Engineer: The target is a HicB-like antitoxin domain-containing protein from Candidatus Curtissbacteria, possibly just one domain of it: MKLPLTIKVFHEGTSKDAPWVSYNPELDVASCGPTEKKARENLKEAIDIVLSGAKEDGNLKELLRESGFELDEGKIKPPKVSVEEIVFPTI

The starting design is a 91-residue minibinder: GKKLSFQDMVVKVQEKFKAKMLKRRRGYALIAVPVDPKDKHPSYVIFEVELEDGKISVREVKTFGKSKPVTDETVKELQKAVLETLEKLNQ

Here is the predicted structure of the unmutated complex.
């Protein structure tokens, strides 16, 4: 079964060795890597670990629902994600 | 500088222990350390790692995995090893 994931990736200067940060907002999981590609791969591995742990605890469905996923007879629908604008003072 | 950032120290720990980052923020990381990194499906110990006021702390949060039960002795040995590695890097 495939789980749809939101992946936010950005470059961040607090690390010289792993400046690419990856983040999944639904599960609040973060990882990093030396490249965008590696950061994405590391995030997916991290999510697999988090979900495996929740499954072992008997909490997988609860975790997914709390994270905004809808579980409907073998289908998992992710929450809606959008990028929108607000008015704010320029720097 | 010559001194590693906290996040670079965590990256070094990930490399040494084959650990996976699960969460990160300023002066904080959550990492999954495999008990046996050669195991295809390892048991994990989840550690919180913090740097506060120049001091490193490492705290066990959880263990999981079906390949082998994780003993308290194993947790303490891994915790000590991770802490010692971070303390050396923090010098």
């Amino acid at each position: 079964m495939k789980l749809p994931l939101t992946i936010k990736v950005f470059h961040e200067g607090t690390s010289k060795d792993a400046p690419w940060v990856s983040y999944n907002p639904e599960l609040d999981v973060a990882s990093c890597g030396p490249t965008e590609k590696k950061a994405r791969e590391n995030l997916k591995e991290a999510i697999d670990i988090v979900l495996s742990g929740a499954k072992e605890d008997g909490n997988l469905k609860e975790l997914l629902r709390e994270s905004g996923f809808e579980l409907d007879e073998g289908k998992i629908k992710p929450p809606k994600v959008s990028v929108e604008e607000i008015v704010f003072p320029t720097i | 500088g010559k001194k590693l950032s906290f996040q670079d120290m965590v990256v070094k720990v990930q490399e040494k222990f084959k650990a996976k980052m699960l969460k990160r923020r300023r002066g904080y990381a959550l990492i999954a350390v495999p008990v046996d990194p050669k195991d295809k499906h390892p048991s994990y110990v989840i550690f919180e790692v913090e740097l506060e006021d120049g001091k490193i702390s490492v705290r066990e949060v959880k263990t999981f995995g079906k390949s082998k039960p994780v003993t308290d002795e194993t947790v303490k040995e891994l915790q000590k090893a991770v802490l010692e590695t971070l303390e050396k890097l923090n010098q």

Where does it sit?

Analyst: It spans the target's loop from Glu12 to Ala18, strand residues Val21 and Asp28 to Cys32, and a helical face from Glu45 to Asp57. The binder's first helix meets the loop, its first strand pairs with target Ala30, and its other strands cover the helix. All structures and binding changes here are computed predictions, with no measurement to confirm them.

Engineer: The first trial mutates the binder's first helix. What does Asp8Glu do?

Analyst: The modelled interface deteriorates. Asp8 hydrogen-bonds to target Ser15 and the backbone of target Lys16 and Asp17, whereas Glu8 only rests against Ser15. The charge is unchanged, so the extra methylene probably carries the carboxylate past its partners.

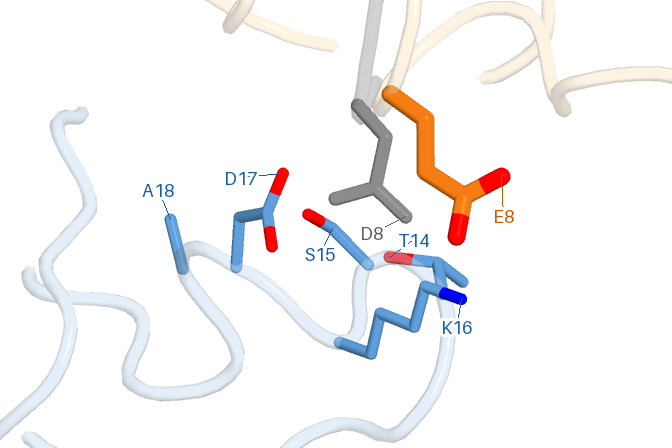
Asp8Glu beside target Ser15, Lys16 and Asp17, with the old side chain gray, the new one orange and target residues blue. Dashes in these pictures mark polar contacts in a single prediction; the discussion ignores those that don't recur across predictions.

Engineer: What about Glu77Lys, in the second helix?

Analyst: The modelled interface is essentially unchanged. Neither side chain makes lasting contact with the target, which likely explains why reversing the charge matters so little. The starting design remains the current lead.

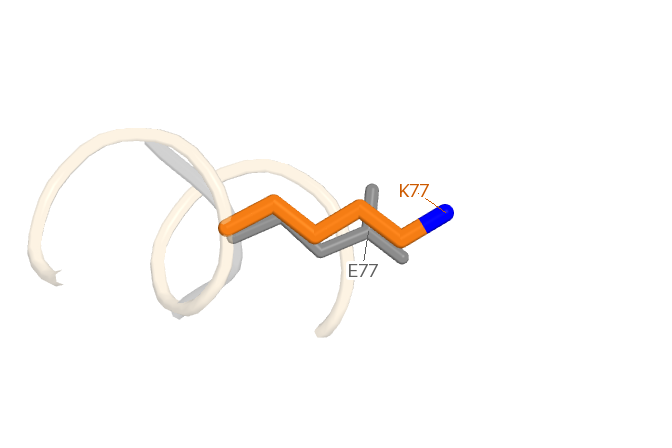
Glu77Lys, with no target residue near enough to draw.

Engineer: And Ser5Ile + Ala32Glu + Phe64Tyr?

Analyst: The modelled interface deteriorates sharply. Ile5 trades a hydrogen bond to target Thr14's backbone for packing. Glu32 puts a charge against hydrophobic target Ile49, and Tyr64 only grazes the helix where Phe64 covered target Ile49, Ser52 and Gly53. Binder Leu22, Tyr44 and Gly65 also lose contacts. Added polarity on that face may be costly, but no mutation is isolated.

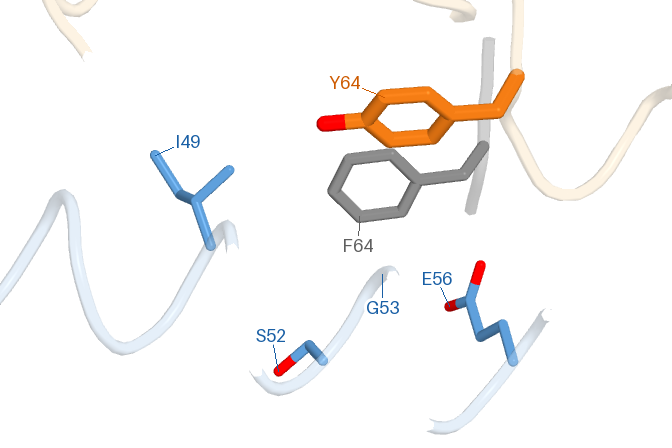
Phe64Tyr near target Ile49, Ser52, Gly53 and Glu56.

Engineer: How does Tyr44Val + Lys62Arg + Lys66His fare?

Analyst: It makes the modelled interface deteriorate. Arg62 keeps the salt bridge to target Asp57, and His66, like the lysine, only brushes target Glu56. The visible loss is in the third strand, where Val44 falls short of target Ile49, which Tyr44 reached. That is a plausible cause, though unproven.

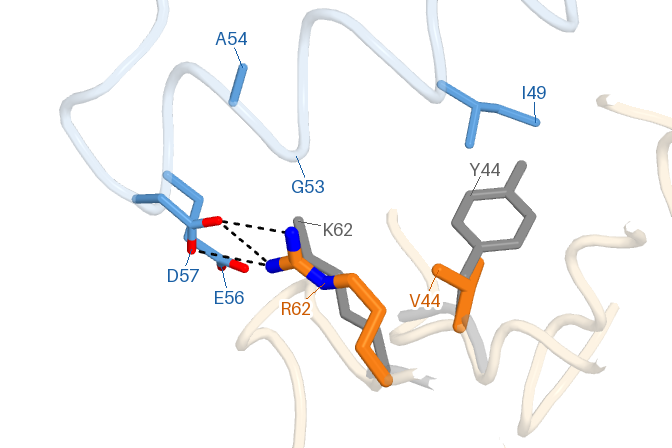
Lys62Arg and Tyr44Val with target Ile49 and Asp57.

Engineer: What happens with Ser5Asp + Lys23Asp + Arg24Ser?

Analyst: The modelled interface deteriorates badly. In the first strand, Lys23 forms a salt bridge with target Asp28, while Arg24 forms one with target Glu12, hydrogen-bonds to Thr14 and lies against Val21. The replacements lose all this, and Asp5 drops the hydrogen bond to target Thr14. Binder Arg25 picks up Asp28, but stripping positive charge from beside these acidic residues probably outweighs that.

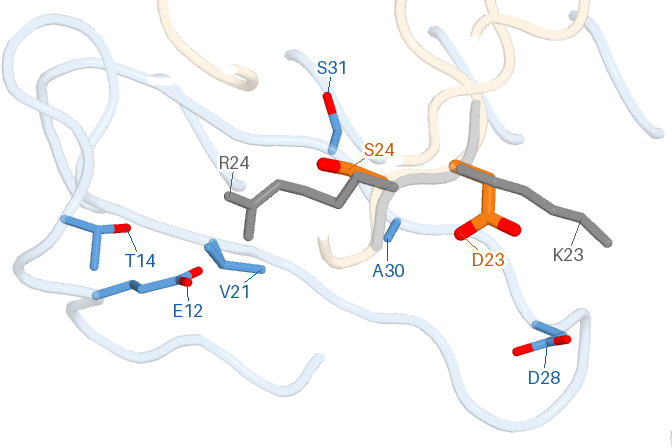
Arg24Ser and Lys23Asp near target Glu12, Thr14, Val21 and Asp28.

Engineer: And Arg24Tyr alone?

Analyst: This brings a large deterioration in the modelled interface. Tyr24 merely skims target Glu12 and Ala30, despite new contacts from binder Gln7 nearby. A rigid, neutral ring apparently cannot replace arginine's flexible stem and charged tip.

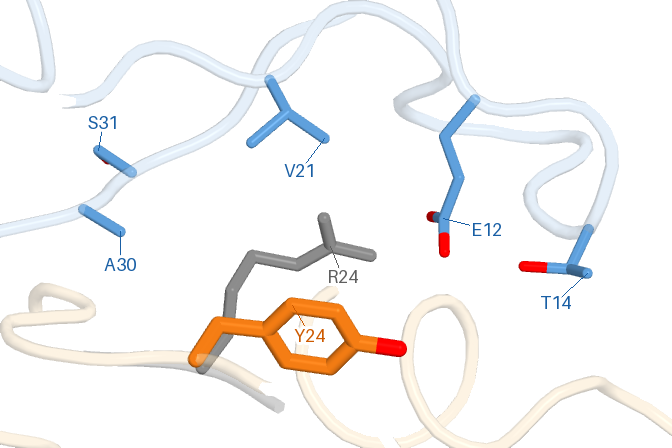
Arg24Tyr among target Glu12, Thr14, Val21 and Ala30.

Engineer: What comes of Gln7Met + Lys23Arg + Arg24Leu?

Analyst: The modelled interface deteriorates. Where Gln7 hardly engaged, Met7 nestles against target Ser15, Ala18, Val21 and Cys32. Arg23 keeps the bridge to target Asp28 and adds hydrogen bonds. Leu24, however, loses arginine's polar links to target Glu12 and Thr14, which plausibly outweighs those gains.

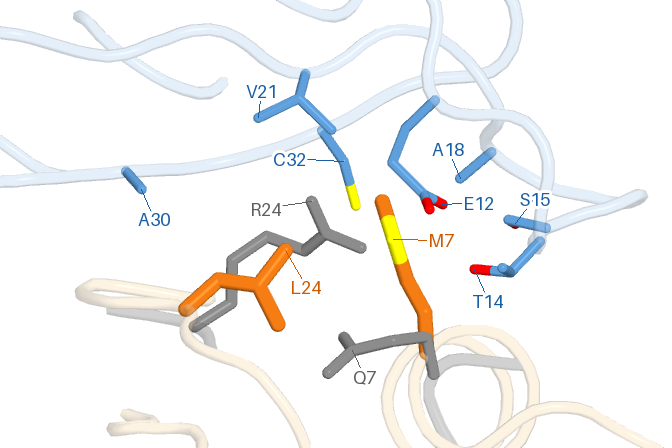
Gln7Met and Arg24Leu with target Glu12, Ser15, Ala18, Val21 and Cys32.

Engineer: What does Arg24Glu give?

Analyst: A modelled interface that deteriorates. Glu24 cannot pair with target Glu12 and retains only a faint contact with target Ala30. Losing arginine's interactions is the common thread at this position, although the contacts don't explain why tyrosine costs more than a reversed charge.

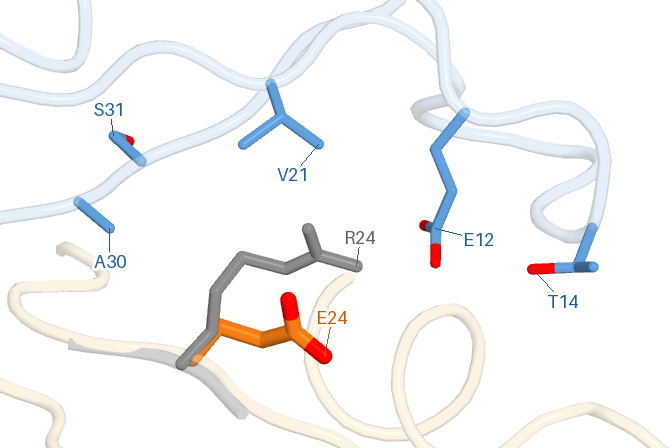
Arg24Glu near target Glu12, Thr14, Val21 and Ala30.

Engineer: How about Phe64Leu, in the fourth strand?

Analyst: The modelled interface improves, and this becomes the current lead. Leu64 actually touches less, keeping target Gly53 but giving up Ile49 and Ser52. Meanwhile binder Lys66 gains a hydrogen bond to the backbone of target Glu56. The smaller hydrophobic side chain may let the adjoining loop settle against the helix.

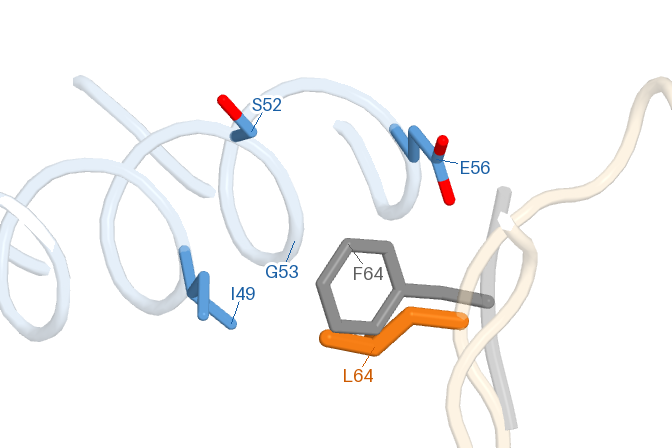
Phe64Leu against target Ile49, Ser52, Gly53 and Glu56.

Engineer: From that design, what does Lys66Asn do?

Analyst: The modelled interface deteriorates steeply. Lys66 lies along target Glu56 and hydrogen-bonds to its backbone, while Asn66 scarcely reaches it. Lysine's length seems important in this loop, and its charge may suit the acidic surroundings.

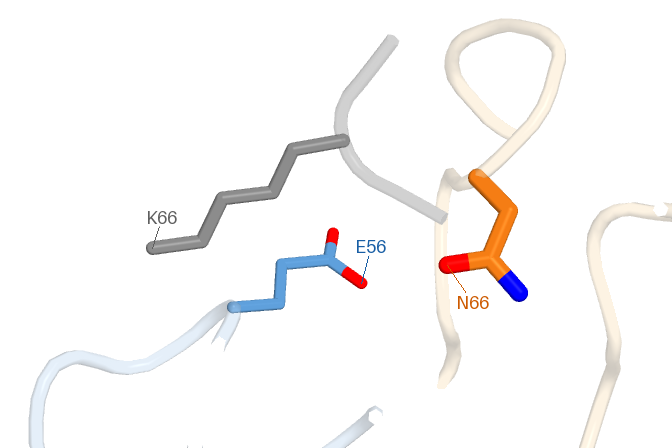
Lys66Asn beside target Glu56, with the old binder overlaid on the new pose.

Engineer: And Gln7Met + Tyr44Phe + Ile46Trp?

Analyst: Here the modelled interface improves, so all three carry forward in the current lead. Met7 rests on target Ser15, and Phe44 keeps tyrosine's contact with target Ile49. Binder Ile46 had no stable contact, but Trp46 reaches target Ile49 and Val50. Binder Leu64 shifts from target Gly53 to Ser52 and Glu56. Fuller burial of the hydrophobic helix face is a reasonable explanation, though the credit belongs to the set.

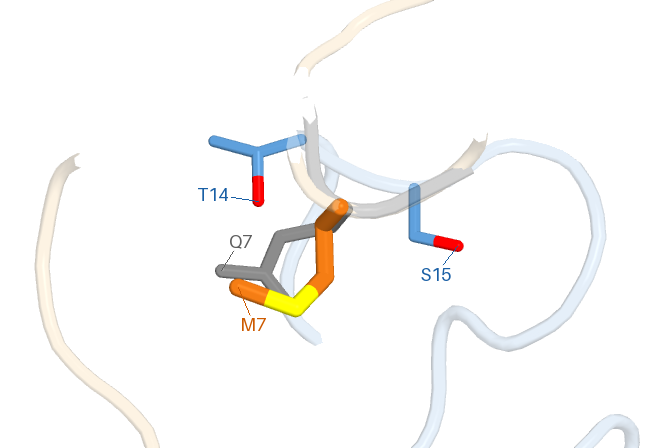
Gln7Met next to target Thr14 and Ser15.

Engineer: What is the effect of Asp8Thr?

Analyst: The modelled interface deteriorates. Thr8 sits loosely by the target loop, without aspartate's hydrogen bonds to Ser15, Lys16 and Asp17. Removing a negative charge near target Asp17 might seem helpful, but together with the glutamate result, this suggests that a precisely placed carboxylate matters more.

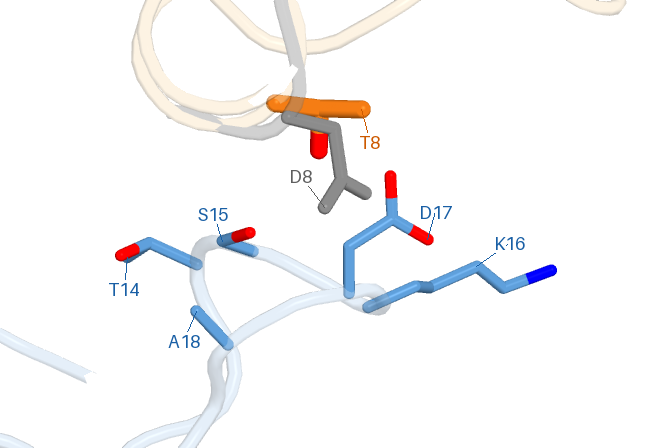
Asp8Thr beside the target loop from Thr14 to Ala18.

Engineer: What about Lys66Phe + Leu78Ala + Lys88Glu?

Analyst: The modelled interface deteriorates markedly. Phe66 leans on target Ser52 and Glu56 but loses the hydrogen bonds to Glu56, and binder Leu64 slips back to target Gly53. Positions 78 and 88, in the binder's second helix, have no persistent target contact, though they could affect the fold. Losing Lys66 is a likely contributor, given the asparagine result.

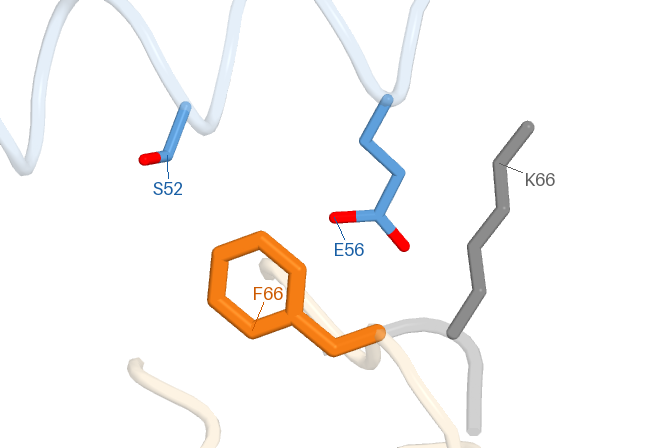
Lys66Phe with target Ser52 and Glu56.

Engineer: And Asp8Lys + Val11Ala + Lys23Arg?

Analyst: The deterioration in the modelled interface is large. Lys8 leaves the target loop, and Ala11 loses valine's light touch there. Binder Ser5's hydrogen bond and Lys12's salt bridge to target Asp17 also disappear, while Arg23 still pairs with target Asp28. The first helix seems to lose its hold, even with a charge that should complement Asp17.

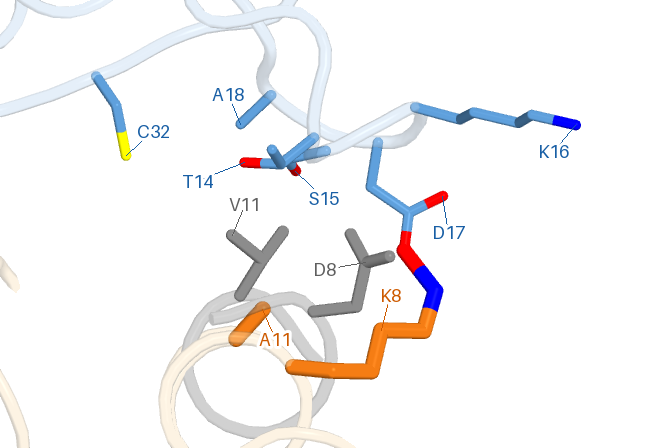
Asp8Lys and Val11Ala near target Ser15, Asp17, Ala18 and Cys32.

Engineer: How does Met21Arg + Leu22Val + Phe44Met turn out?

Analyst: The modelled interface deteriorates so far that no reliable binding arrangement is predicted. In the current lead, binder Met21 covers target Ser31 and Cys32, and Phe44 meets target Ile49. Leu22 pairs its backbone with target Ala30 while its side chain fits against target Ala46, Ile49 and Val50. Disturbing so much central packing may be the cause, but there are no trustworthy new contacts to check.

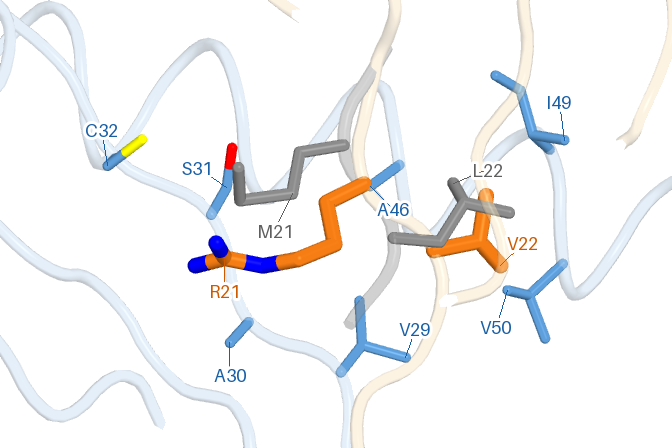
Leu22Val and Met21Arg near target Ala30, Cys32, Ile49 and Val50.

Engineer: And Leu22Val + Lys23Glu + Lys66Arg?

Analyst: The modelled interface deteriorates severely, and the binder's placement is uncertain. Valine shortens the side chain at the hydrophobic center, Glu23 puts a like charge where lysine paired with target Asp28, and Arg66 alters the residue holding target Glu56. Any of these could contribute.

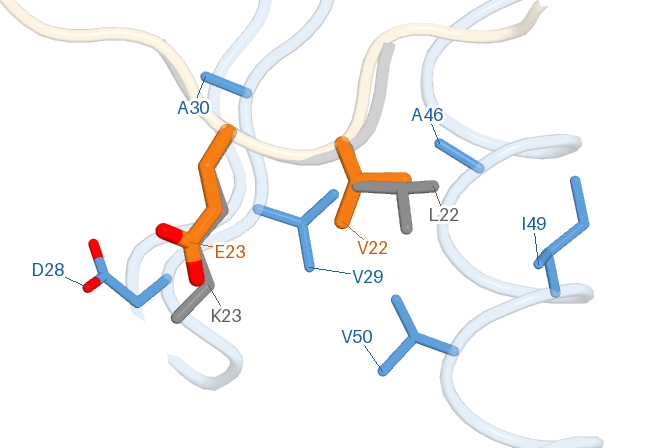
Leu22Val and Lys23Glu with target Asp28, Ala30, Ile49 and Val50.

Engineer: What about Leu22Phe + Arg24Gln + Phe44Leu?

Analyst: Again the modelled interface deteriorates drastically, leaving no dependable pose. Phe22 adds bulk, Gln24 removes the charge that paired with target Glu12, and Leu44 replaces the ring against target Ile49. Other Arg24 substitutions are unfavorable alone, so position 22 cannot take all the blame.

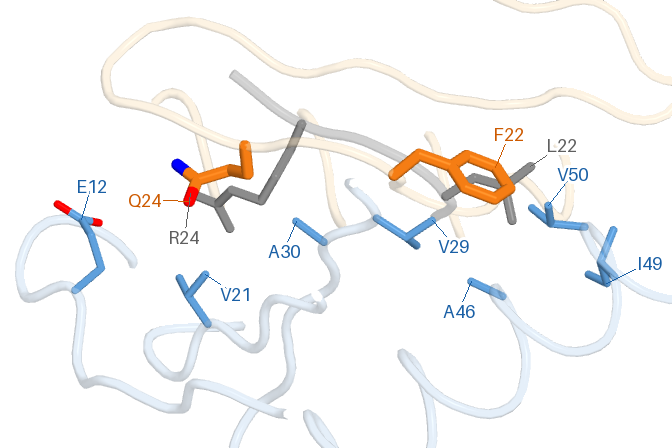
Leu22Phe and Arg24Gln near target Glu12, Val21, Ile49 and Val50.

Engineer: What does Ser5Ile do by itself?

Analyst: The modelled interface holds about level, and the current lead stays. This loop residue exchanges its hydrogen bond to target Thr14's backbone for packing on Thr14 and Ser15, apparently an even trade. That points toward Ala32Glu or Phe64Tyr in the earlier combination, although the background design differs.

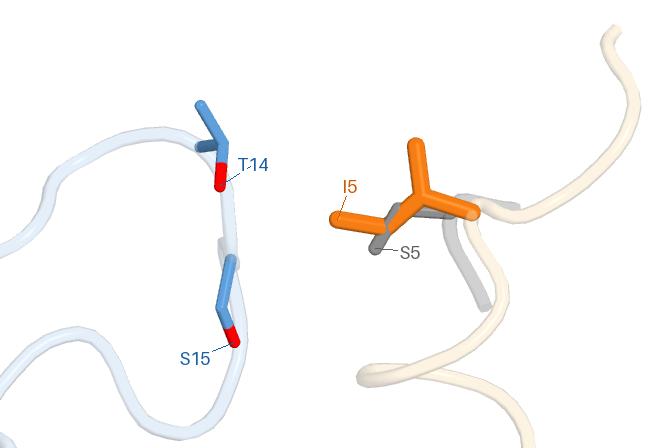
Ser5Ile beside target Thr14 and Ser15.

Engineer: And Leu22Trp?

Analyst: The modelled interface deteriorates greatly, with no credible placement from this single mutation. Tryptophan is probably too bulky for leucine's space against target Ala46, Ile49 and Val50, and may disrupt the strand pairing too. Since the valine and phenylalanine combinations also lose their pose, shape seems to matter beyond hydrophobicity.

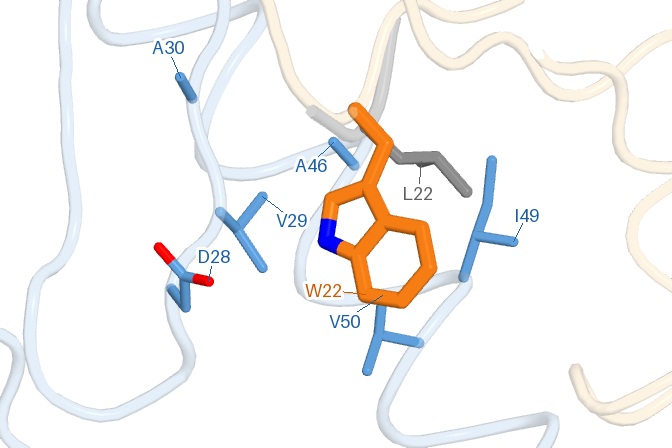
Leu22Trp among target Ala30, Ala46, Ile49 and Val50.

Engineer: Which design comes out best overall?

Analyst: The one carrying Gln7Met + Tyr44Phe + Ile46Trp + Phe64Leu. Its modelled interface improves greatly over the start and is confidently predicted.

Its sequence is: GKKLSFMDMVVKVQEKFKAKMLKRRRGYALIAVPVDPKDKHPSFVWFEVELEDGKISVREVKTLGKSKPVTDETVKELQKAVLETLEKLNQ

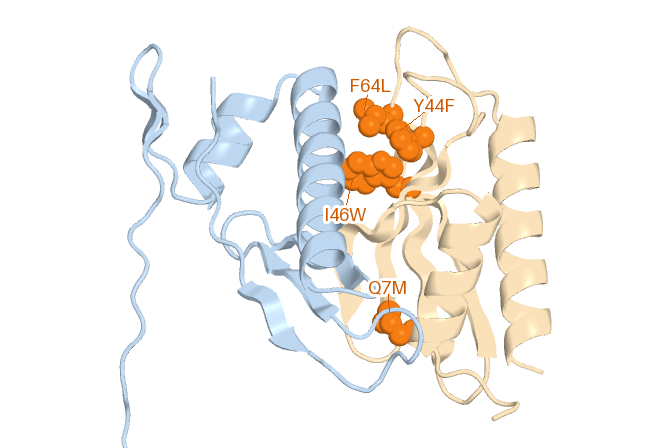
The final complex, with the target pale blue, the binder pale orange and side chains that differ from the start as orange spheres.

Engineer: So what does this target want from a binder?

Analyst: The predictions favor a fitted hydrophobic center with polar anchors around it. Binder Leu22 joins strand pairing at target Ala30 to packing on the helix. Phe44 and Trp46 cover the patch around target Ile49 and Val50, and Met7 touches target Ser15, though their benefit appears only as a set. At binder position 64, leucine is preferred to phenylalanine.

Around that center, the predictions favor Asp8's short carboxylate against the target loop, Arg24 reaching target Glu12, and Lys66 holding target Glu56. The best design also keeps positive side chains at binder positions 12, 20, 23 and 62, opposite target Asp17, Glu45, Asp28 and Asp57, though none is varied alone. Positions 5 and 77 tolerate the changes tried.

The predictions argue against resizing Leu22 or replacing Asp8, Arg24 or Lys66. More tentatively, they discourage adding acidic groups opposite target Asp28 or Ile49, or shrinking the side chains that cover the helix's hydrophobic patch from the third strand.